Mutations in a minibinder designed against an archaeal 2Fe-2S ferredoxin-type protein

The target is an archaeal protein containing a 2Fe-2S ferredoxin-type domain. Its site consists mostly of loops, with some basic and aromatic residues from a helix and a strand. The binder is a helical protein of 80 residues. All structures and outcomes here come from computation, not measurement.

Target sequence: MTHKIEIIDRDAEVEAEEGQTVLNALLEGGVEWMHACGGFCNCTTCRVKVEEGMDNLSDMQEDEKNTIRRFKGEEKLEGPFRLSCQTTVHGDIKISEPQWY

Starting binder: SRKMFIRRLHRKLKASGLFAEFYKKVHNALGMGQSDKRYKMMAKKMPPEDAEEVIDMLLDKAEKNPEAKRIIDDFVKELQ

Backbone model:
Amino acid sequence: MTHKIEIIDRDAEVEAEEGQTVLNALLEGGVEWMHACGGFCNCTTCRVKVEEGMDNLSDMQEDEKNTIRRFKGEEKLEGPFRLSCQTTVHGDIKISEPQWY
Amino acid sequence: SRKMFIRRLHRKLKASGLFAEFYKKVHNALGMGQSDKRYKMMAKKMPPEDAEEVIDMLLDKAEKNPEAKRIIDDFVKELQ
């Protein structure tokens, strides 16, 4: 079963297999996305803003929380942001590039 | 401070056109390597805050990796 990832600020979409990471689905679908640490959960450059479908994504694990907390702060854990390399897809979602500055 | 060191190192790497090479060599020494194409693409598109985050991460990982530490030290010395 495949799911749709819509990238609303780029007017693009890709398909994701059930349980595929958001990052892997983007890259396999030909959408370039920053992932400076290589998907090892050591940085936040692969971040996405989840516009719709947060409930269709895997629960955030401690490694992801710790990395976001380290580089961007505790308050970012309450927002609509995920690390795409650590987040698996279980239904349709809509995402965009976050404005973290 | 560490933050100012990282910022200065980033600026020197970028001014010398060496950020992608630095990133690739240190990342490879850490066993985290990616394709050359991806390093060049990411280095070109990376905003300053993300580049500093990457350098911070590389410095942190290199504390326990002598080869990575040596590579970083060589770049720092070359950019004097």

Each variant is compared with the parent sequence, the best design so far, which is replaced only when a variant scores above it. Residues belong to the binder unless marked as the target's.

The first variant combines p.Met42Trp, p.Glu53Arg and p.Asp56Thr. Met42, in helix 3, rests on target Met34, His35 and Ala36. In helix 4, Glu53 hydrogen-bonds to the backbone and side chain of target Thr44, pairs with target Lys72 and touches target Cys43 and Phe71, while Asp56 meets target Arg70 and Phe71. The variant scores far below the parent sequence, with no reliable binding position. Losing acids opposite basic target residues is a plausible cause.

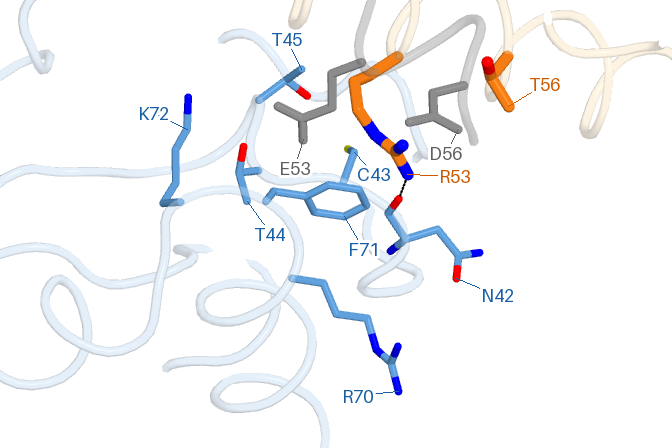
Mutations p.Glu53Arg and p.Asp56Thr near target Thr44, Arg70 and Lys72, with old side chains gray, new ones orange and target residues blue. Throughout, dashed lines are the polar contacts of just the one model drawn; the text goes by what most predictions agree on, which may be fewer bonds.

Mutation p.Glu49Asp shortens a helix 4 acid that grazes target Trp100. Predicted affinity holds about steady. Asp49 grazes target Tyr101 instead, and Gln34 loses its hydrogen bond to the backbone of target Ala36. Position 49 probably contributes little through either acid.

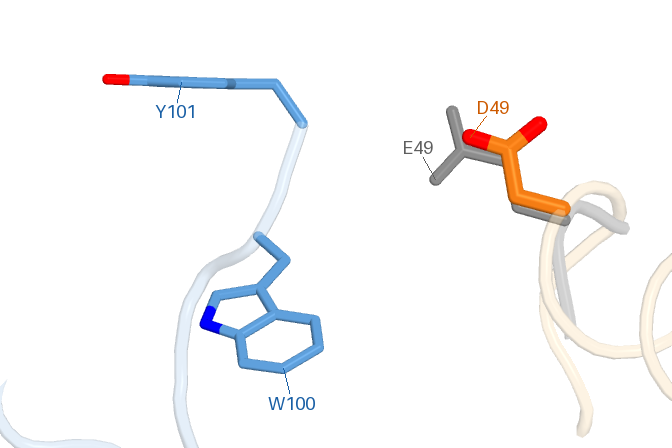
Mutation p.Glu49Asp beside target Trp100 and Tyr101.

Next come p.Arg38Glu, p.Met46Val and p.Glu53Ile. Arg38, in helix 3, hydrogen-bonds to target His35, loop residue Met46 touches target Met34, and Glu53 holds target Thr44 and Lys72. Predicted affinity falls steeply, and the binder cannot be placed with confidence. Isoleucine cannot reproduce the glutamate's polar bonds, which may be part of the reason.

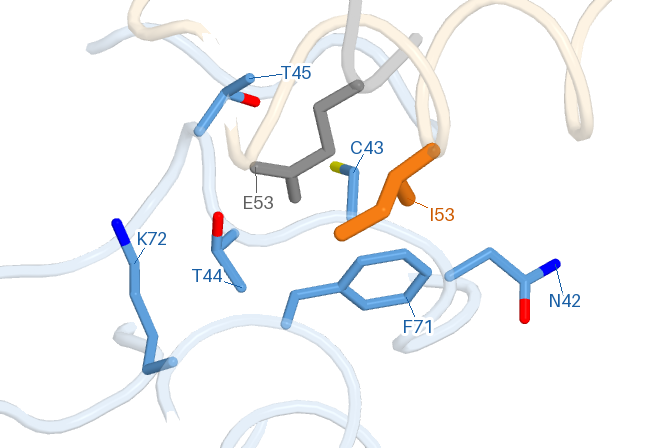
Mutation p.Glu53Ile near target Thr44, Phe71 and Lys72.

Another variant carries p.His27Gln, p.Glu53Val and p.Met57Leu. Besides Glu53, it alters helix 2's His27, hydrogen-bonded to the backbone of target Cys37, and helix 4's Met57, which lies against target Cys37 and Asn42. It scores far below the parent sequence. No dependable complex emerges, and the missing Glu53 carboxylate is again a suspect.

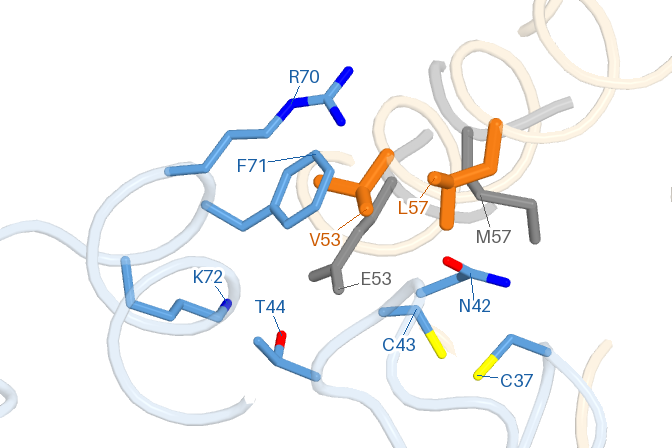
Mutations p.Glu53Val and p.Met57Leu near target Cys37, Asn42 and Thr44.

Mutations p.Lys45Ile, p.Met57Glu and p.Asp60Gly replace the methionine beside target Cys37 and two salt-bridge partners: helix 3's Lys45 pairs with target Glu32, and helix 4's Asp60 with target Arg70. Predicted affinity falls sharply, leaving the binding position uncertain. Burying a charge at 57 could be costly, and glycine may loosen the helix.

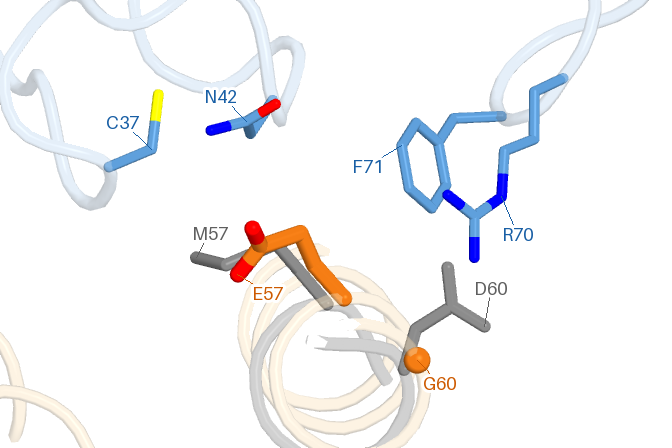
Mutations p.Met57Glu and p.Asp60Gly near target Cys37, Asn42 and Arg70.

In p.Tyr23Leu, p.His27Tyr and p.Glu53Trp, each old residue hydrogen-bonds to the target backbone, at Ala36, Cys37 and Thr44 respectively. The combination scores far below the parent sequence and has no convincing placement. Tryptophan is probably a poor fit for the polar setting of Glu53, though the helix 2 mutations may contribute.

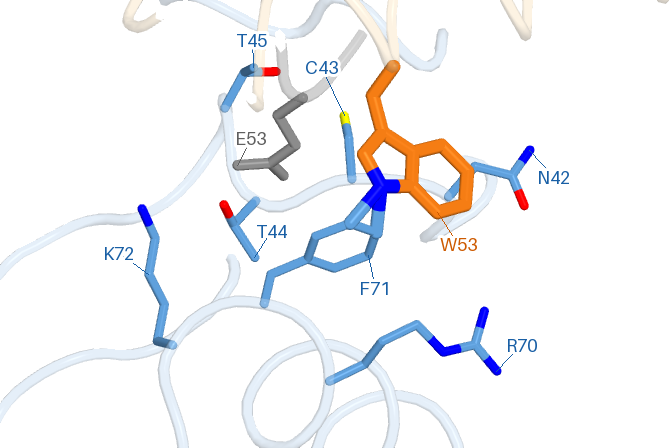
Mutation p.Glu53Trp near target Thr44, Phe71 and Lys72.

The next set is p.Arg38Gln, p.Glu49Gly and p.Lys61Ile. Arg38 bonds to target His35, Glu49 skims target Trp100, and helix 4's Lys61 hydrogen-bonds to target Asn42. The variant scores about level with the parent sequence. Gln38 keeps the bond to target His35, Gly49 makes no stable contact, and Ile61 touches target Asn42 without bonding. None of the three charges appears essential.

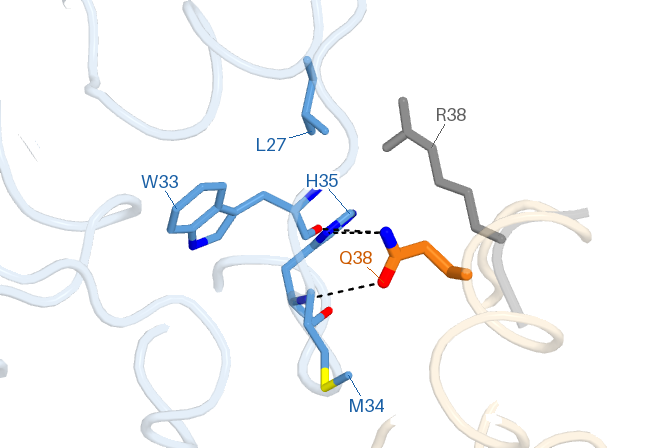
Mutation p.Arg38Gln near target Met34 and His35.

Mutations p.Arg38Glu and p.Glu53Ile return with p.Met57Ile, altering the partners of target His35, Thr44 and Cys37. Predicted affinity falls a long way, and the complex is too uncertain to read. The loss of Glu53's bonds is a likely factor, and two beta-branched residues may also strain helix 4.

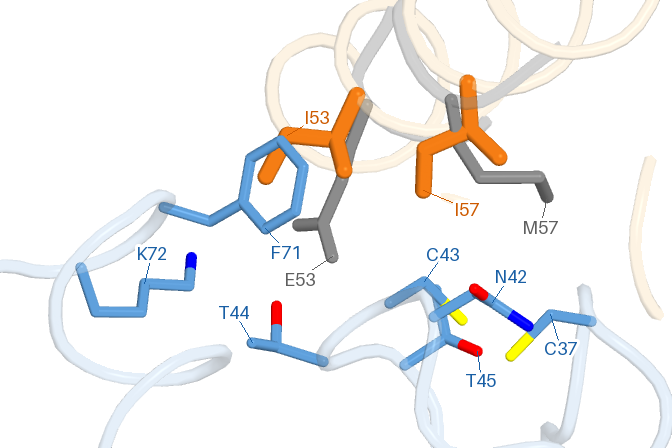
Mutations p.Glu53Ile and p.Met57Ile near target Cys37, Thr44 and Lys72.

Mutation p.Val26Ala trims a helix 2 residue with no lasting target contact. It scores above the parent sequence and is carried forward. Ala26 also stays off the target, but Pro47 now rests on target Tyr101 and Asp60 lies against target Arg70. The effect is presumably indirect: alanine favors helices and may let these settle differently.

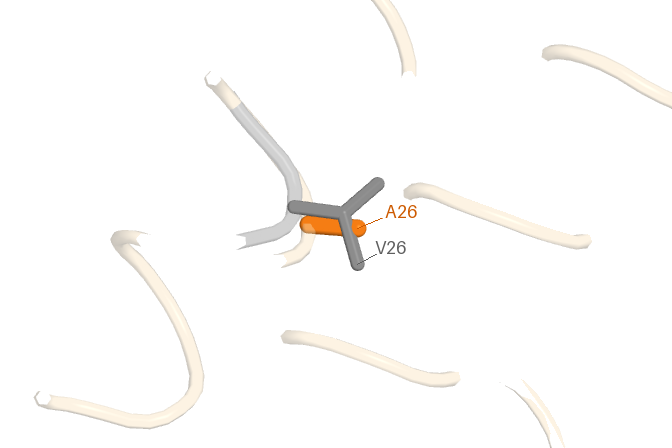
Mutation p.Val26Ala, with no target residue close enough to draw.

The following variant has p.Met41His, p.Met46Phe and p.Lys61Ile. Met41, in helix 3, touches target Glu32, Met46 touches target Met34, and Lys61 bonds to target Asn42. Predicted affinity falls. Phe46 reaches target Met34 and Ala36, but His41 disengages and Ile61 cannot form lysine's hydrogen bond. His27 also releases target Cys37, and Pro47 leaves target Tyr101. These losses may outweigh a new salt bridge from Asp50 to target Lys72.

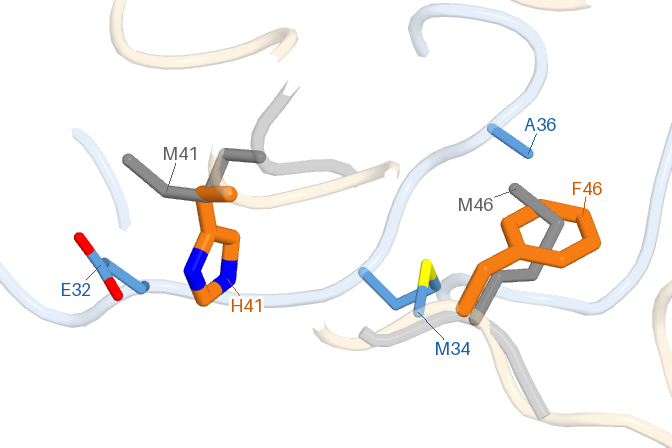
Mutations p.Met46Phe and p.Met41His near target Glu32, Met34 and Ala36.

Then come p.His27Asn, p.Arg38His and p.Glu49Pro. In the current parent sequence, His27 bonds to the backbone of target Cys37, Arg38 only brushes target Leu27 and His35, and Glu49 lies against target Tyr101. Predicted affinity rises, and all three mutations are kept. Asn27 has no consistent contact, Pro49 stays on target Tyr101, and His38 sits against target His35 while hydrogen-bonding to the backbone of target Ala36. That closer fit may help, as may proline near the start of helix 4, but their contributions cannot be separated.

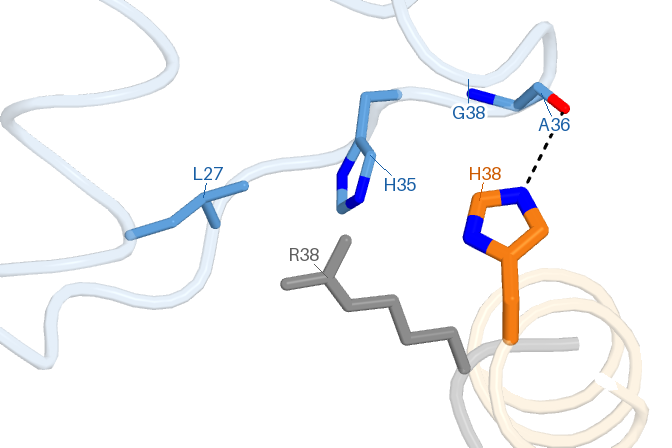
Mutation p.Arg38His near target Leu27, His35 and Ala36.

Mutation p.Met41Phe puts a ring where methionine now just reaches target Glu32. The variant scores below the parent sequence. Phe41 covers target Glu32, Trp33 and Met34, but Lys45 loses its salt bridge to target Glu32, Met46 leaves target Met34, and His38 exchanges its bond to target Ala36 for one to target His35. The ring seems to gain contact at its neighbors' expense in this background.

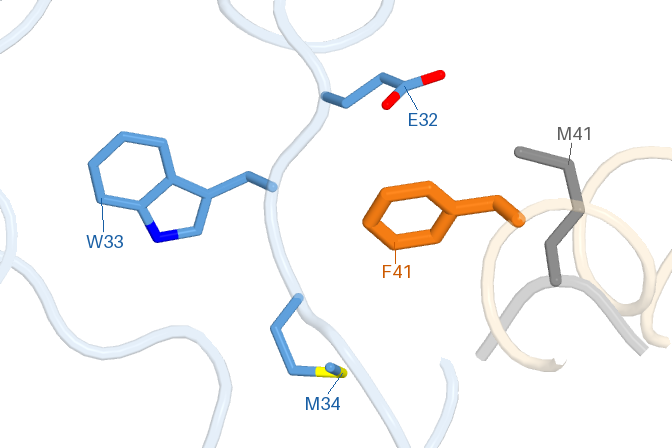
Mutation p.Met41Phe beside target Glu32, Trp33 and Met34.

Mutations p.Pro49Arg, p.Asp50Glu and p.Asp60Asn all lie in helix 4. Pro49 touches target Tyr101, Asp50 touches target Thr45 and pairs with target Arg47, and Asp60 pairs with target Arg70. Predicted affinity falls steeply. Arg49 and Glu50 keep the old contacts, but Asn60 meets target Arg70 without a salt bridge, and Pro47 leaves target Tyr101. A less acidic helix probably suits this basic surface poorly.

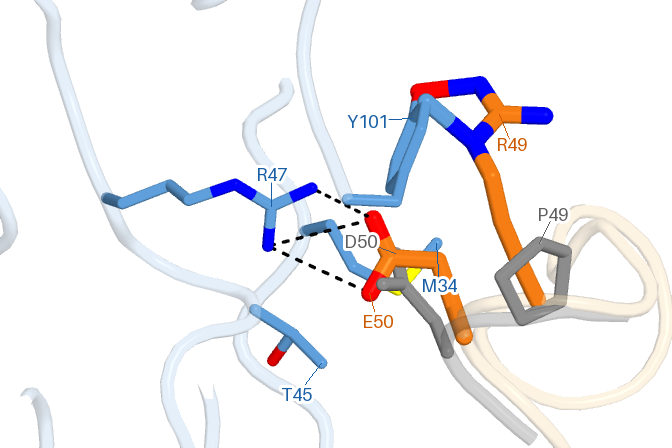
Mutations p.Asp50Glu and p.Pro49Arg near target Thr45, Arg47 and Tyr101.

With p.Met46Arg, p.Glu53Gly and p.Lys61Arg, the partners of target Met34, Thr44 and Asn42 change together. This variant scores far below the parent sequence, with no trustworthy binding position. Glycine removes the side chain that bonds to target Thr44 and Lys72, and arginine may be unwelcome beside nonpolar target Met34.

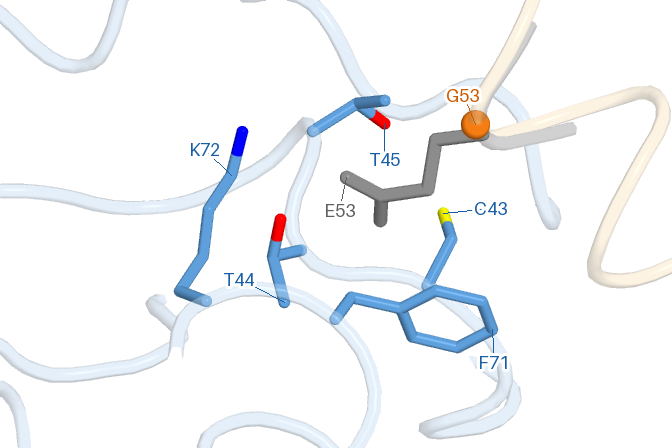
Mutation p.Glu53Gly, overlaid on the parent sequence's pose, near target Thr44 and Lys72.

Mutation p.Lys64Glu reverses a helix 4 charge that has no stable target contact. Predicted affinity falls. Glu64 also stays clear, and the only difference is that Gln34 settles against target Gly38, so the contacts do not explain the result.

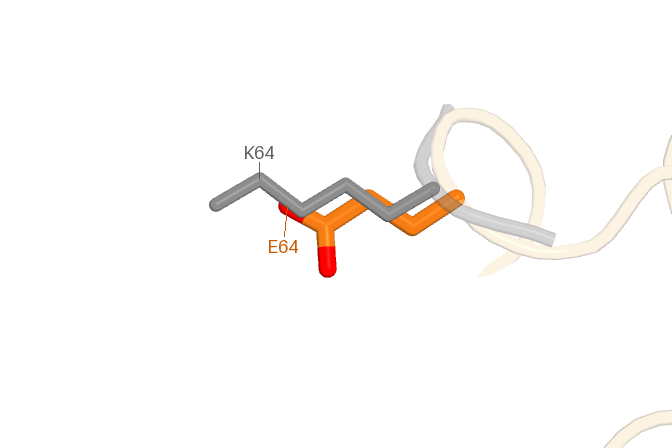
Mutation p.Lys64Glu, with no target residue within drawing distance.

In helix 5, p.Glu78Leu replaces another residue outside the interface. The variant scores far below the parent sequence and cannot be positioned reliably. No contact of Glu78 accounts for this; an effect on the binder's fold is possible.

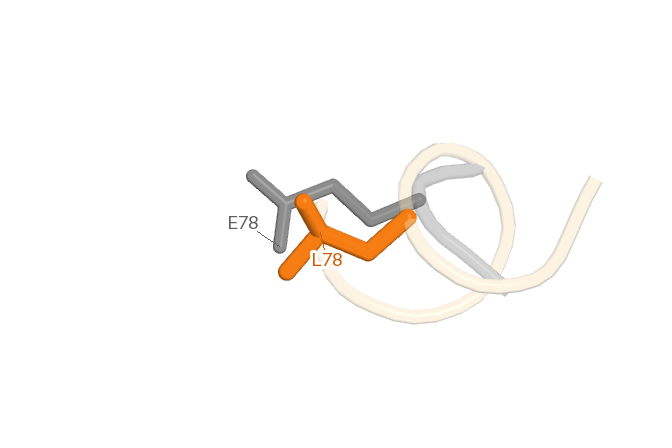
Mutation p.Glu78Leu, overlaid on the parent sequence's pose, with no target residue nearby.

Mutation p.Tyr23Phe removes the hydroxyl from a helix 2 residue bonded to the backbone of target Ala36. Predicted affinity is essentially unchanged. The ring still touches target Ala36, and although His38 also loses its bond to that backbone, Asn27 gains one, which may compensate.

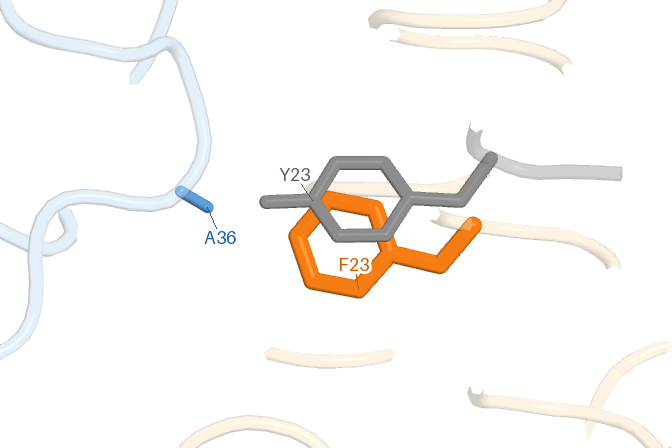
Mutation p.Tyr23Phe beside target Ala36.

Another combination is p.Gln34Met, p.Met41Glu and p.Asp56Pro. Loop residue Gln34 skims target Gly38 and Phe40, Met41 grazes target Glu32, and Asp56 pairs with target Arg70 while touching target Phe71. Predicted affinity falls sharply, and no clear complex results. Proline probably disrupts the middle of helix 4, and Glu41 may repel target Glu32.

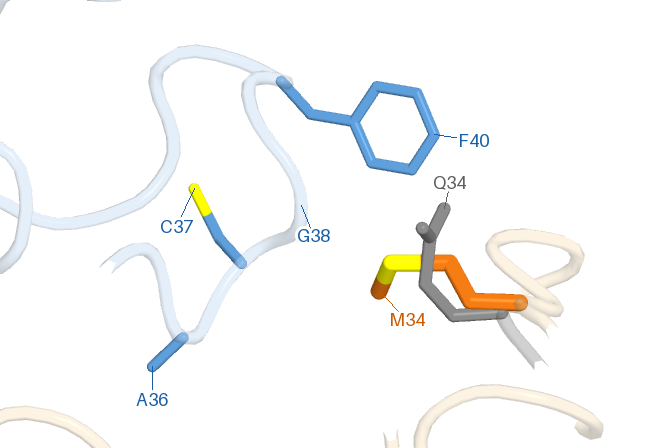
Mutation p.Gln34Met, overlaid on the parent sequence's pose, near target Gly38 and Phe40.

Mutation p.Phe19Ala, in helix 2, is combined with p.Met41Phe and p.Lys64Glu. Of the old residues, only Met41 reaches the target, lightly, at its Glu32. The variant scores above the parent sequence and replaces it. Phe41 covers target Glu32, Trp33 and Met34, while Ala19 and Glu64 stay off the interface. Asn27 takes over from Tyr23 and His38 in bonding to the backbone of target Ala36, Met32 meets target Cys37, and Gln34 bonds to target His35. Since the other two mutations each score below the same parent alone, the smaller residue at 19 may allow repacking that accommodates them, though it is never tested by itself.

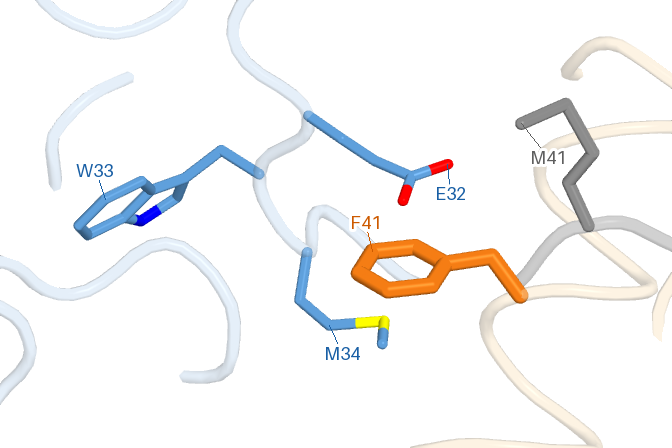
Mutation p.Met41Phe with target Glu32, Trp33 and Met34.

That variant is the best overall, scoring far above the starting binder with a confidently predicted interface. It carries p.Phe19Ala, p.Val26Ala, p.His27Asn, p.Arg38His, p.Met41Phe, p.Glu49Pro and p.Lys64Glu.

Final binder: SRKMFIRRLHRKLKASGLAAEFYKKANNALGMGQSDKHYKFMAKKMPPPDAEEVIDMLLDKAEENPEAKRIIDDFVKELQ

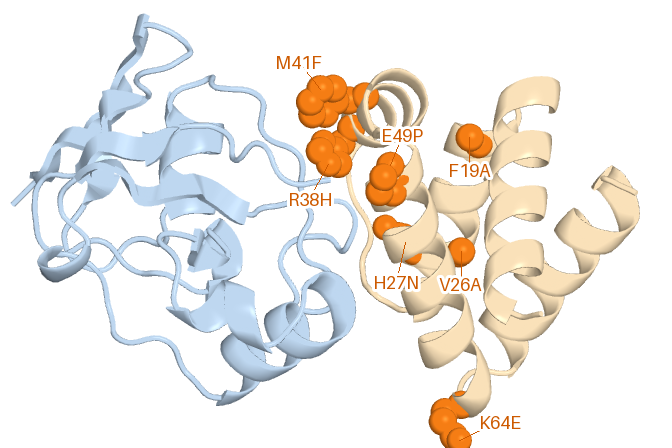
The whole final complex, with the target pale blue, the binder pale orange and side chains that differ from the start as orange spheres.

The predictions favor an acidic face on helix 4: Asp50 against target Arg47 and Lys72, Glu53 bonded to target Thr44 and Lys72, and Asp56 and Asp60 against target Arg70. Beside them, flexible, nonpolar Met57 covers target Cys37 and Asn42. Every variant altering these positions scores far below its parent, although each carries several mutations.

Along the target loop from Glu32 to Phe40, the favored design uses nonpolar side chains at 32, 41, 42 and 46, and hydrogen-bonding ones at 27, 34 and 38. Phenylalanine at 41 is favored only in combination with Ala19 and Glu64, while alanine at 26 helps on its own without touching the target. The hydroxyl at 23 and the acid at 49 appear dispensable. The predictions argue against stripping the other interface acids from helix 4, putting glycine or proline in its middle, or assuming that a residue outside the interface, such as Glu78, is free to change.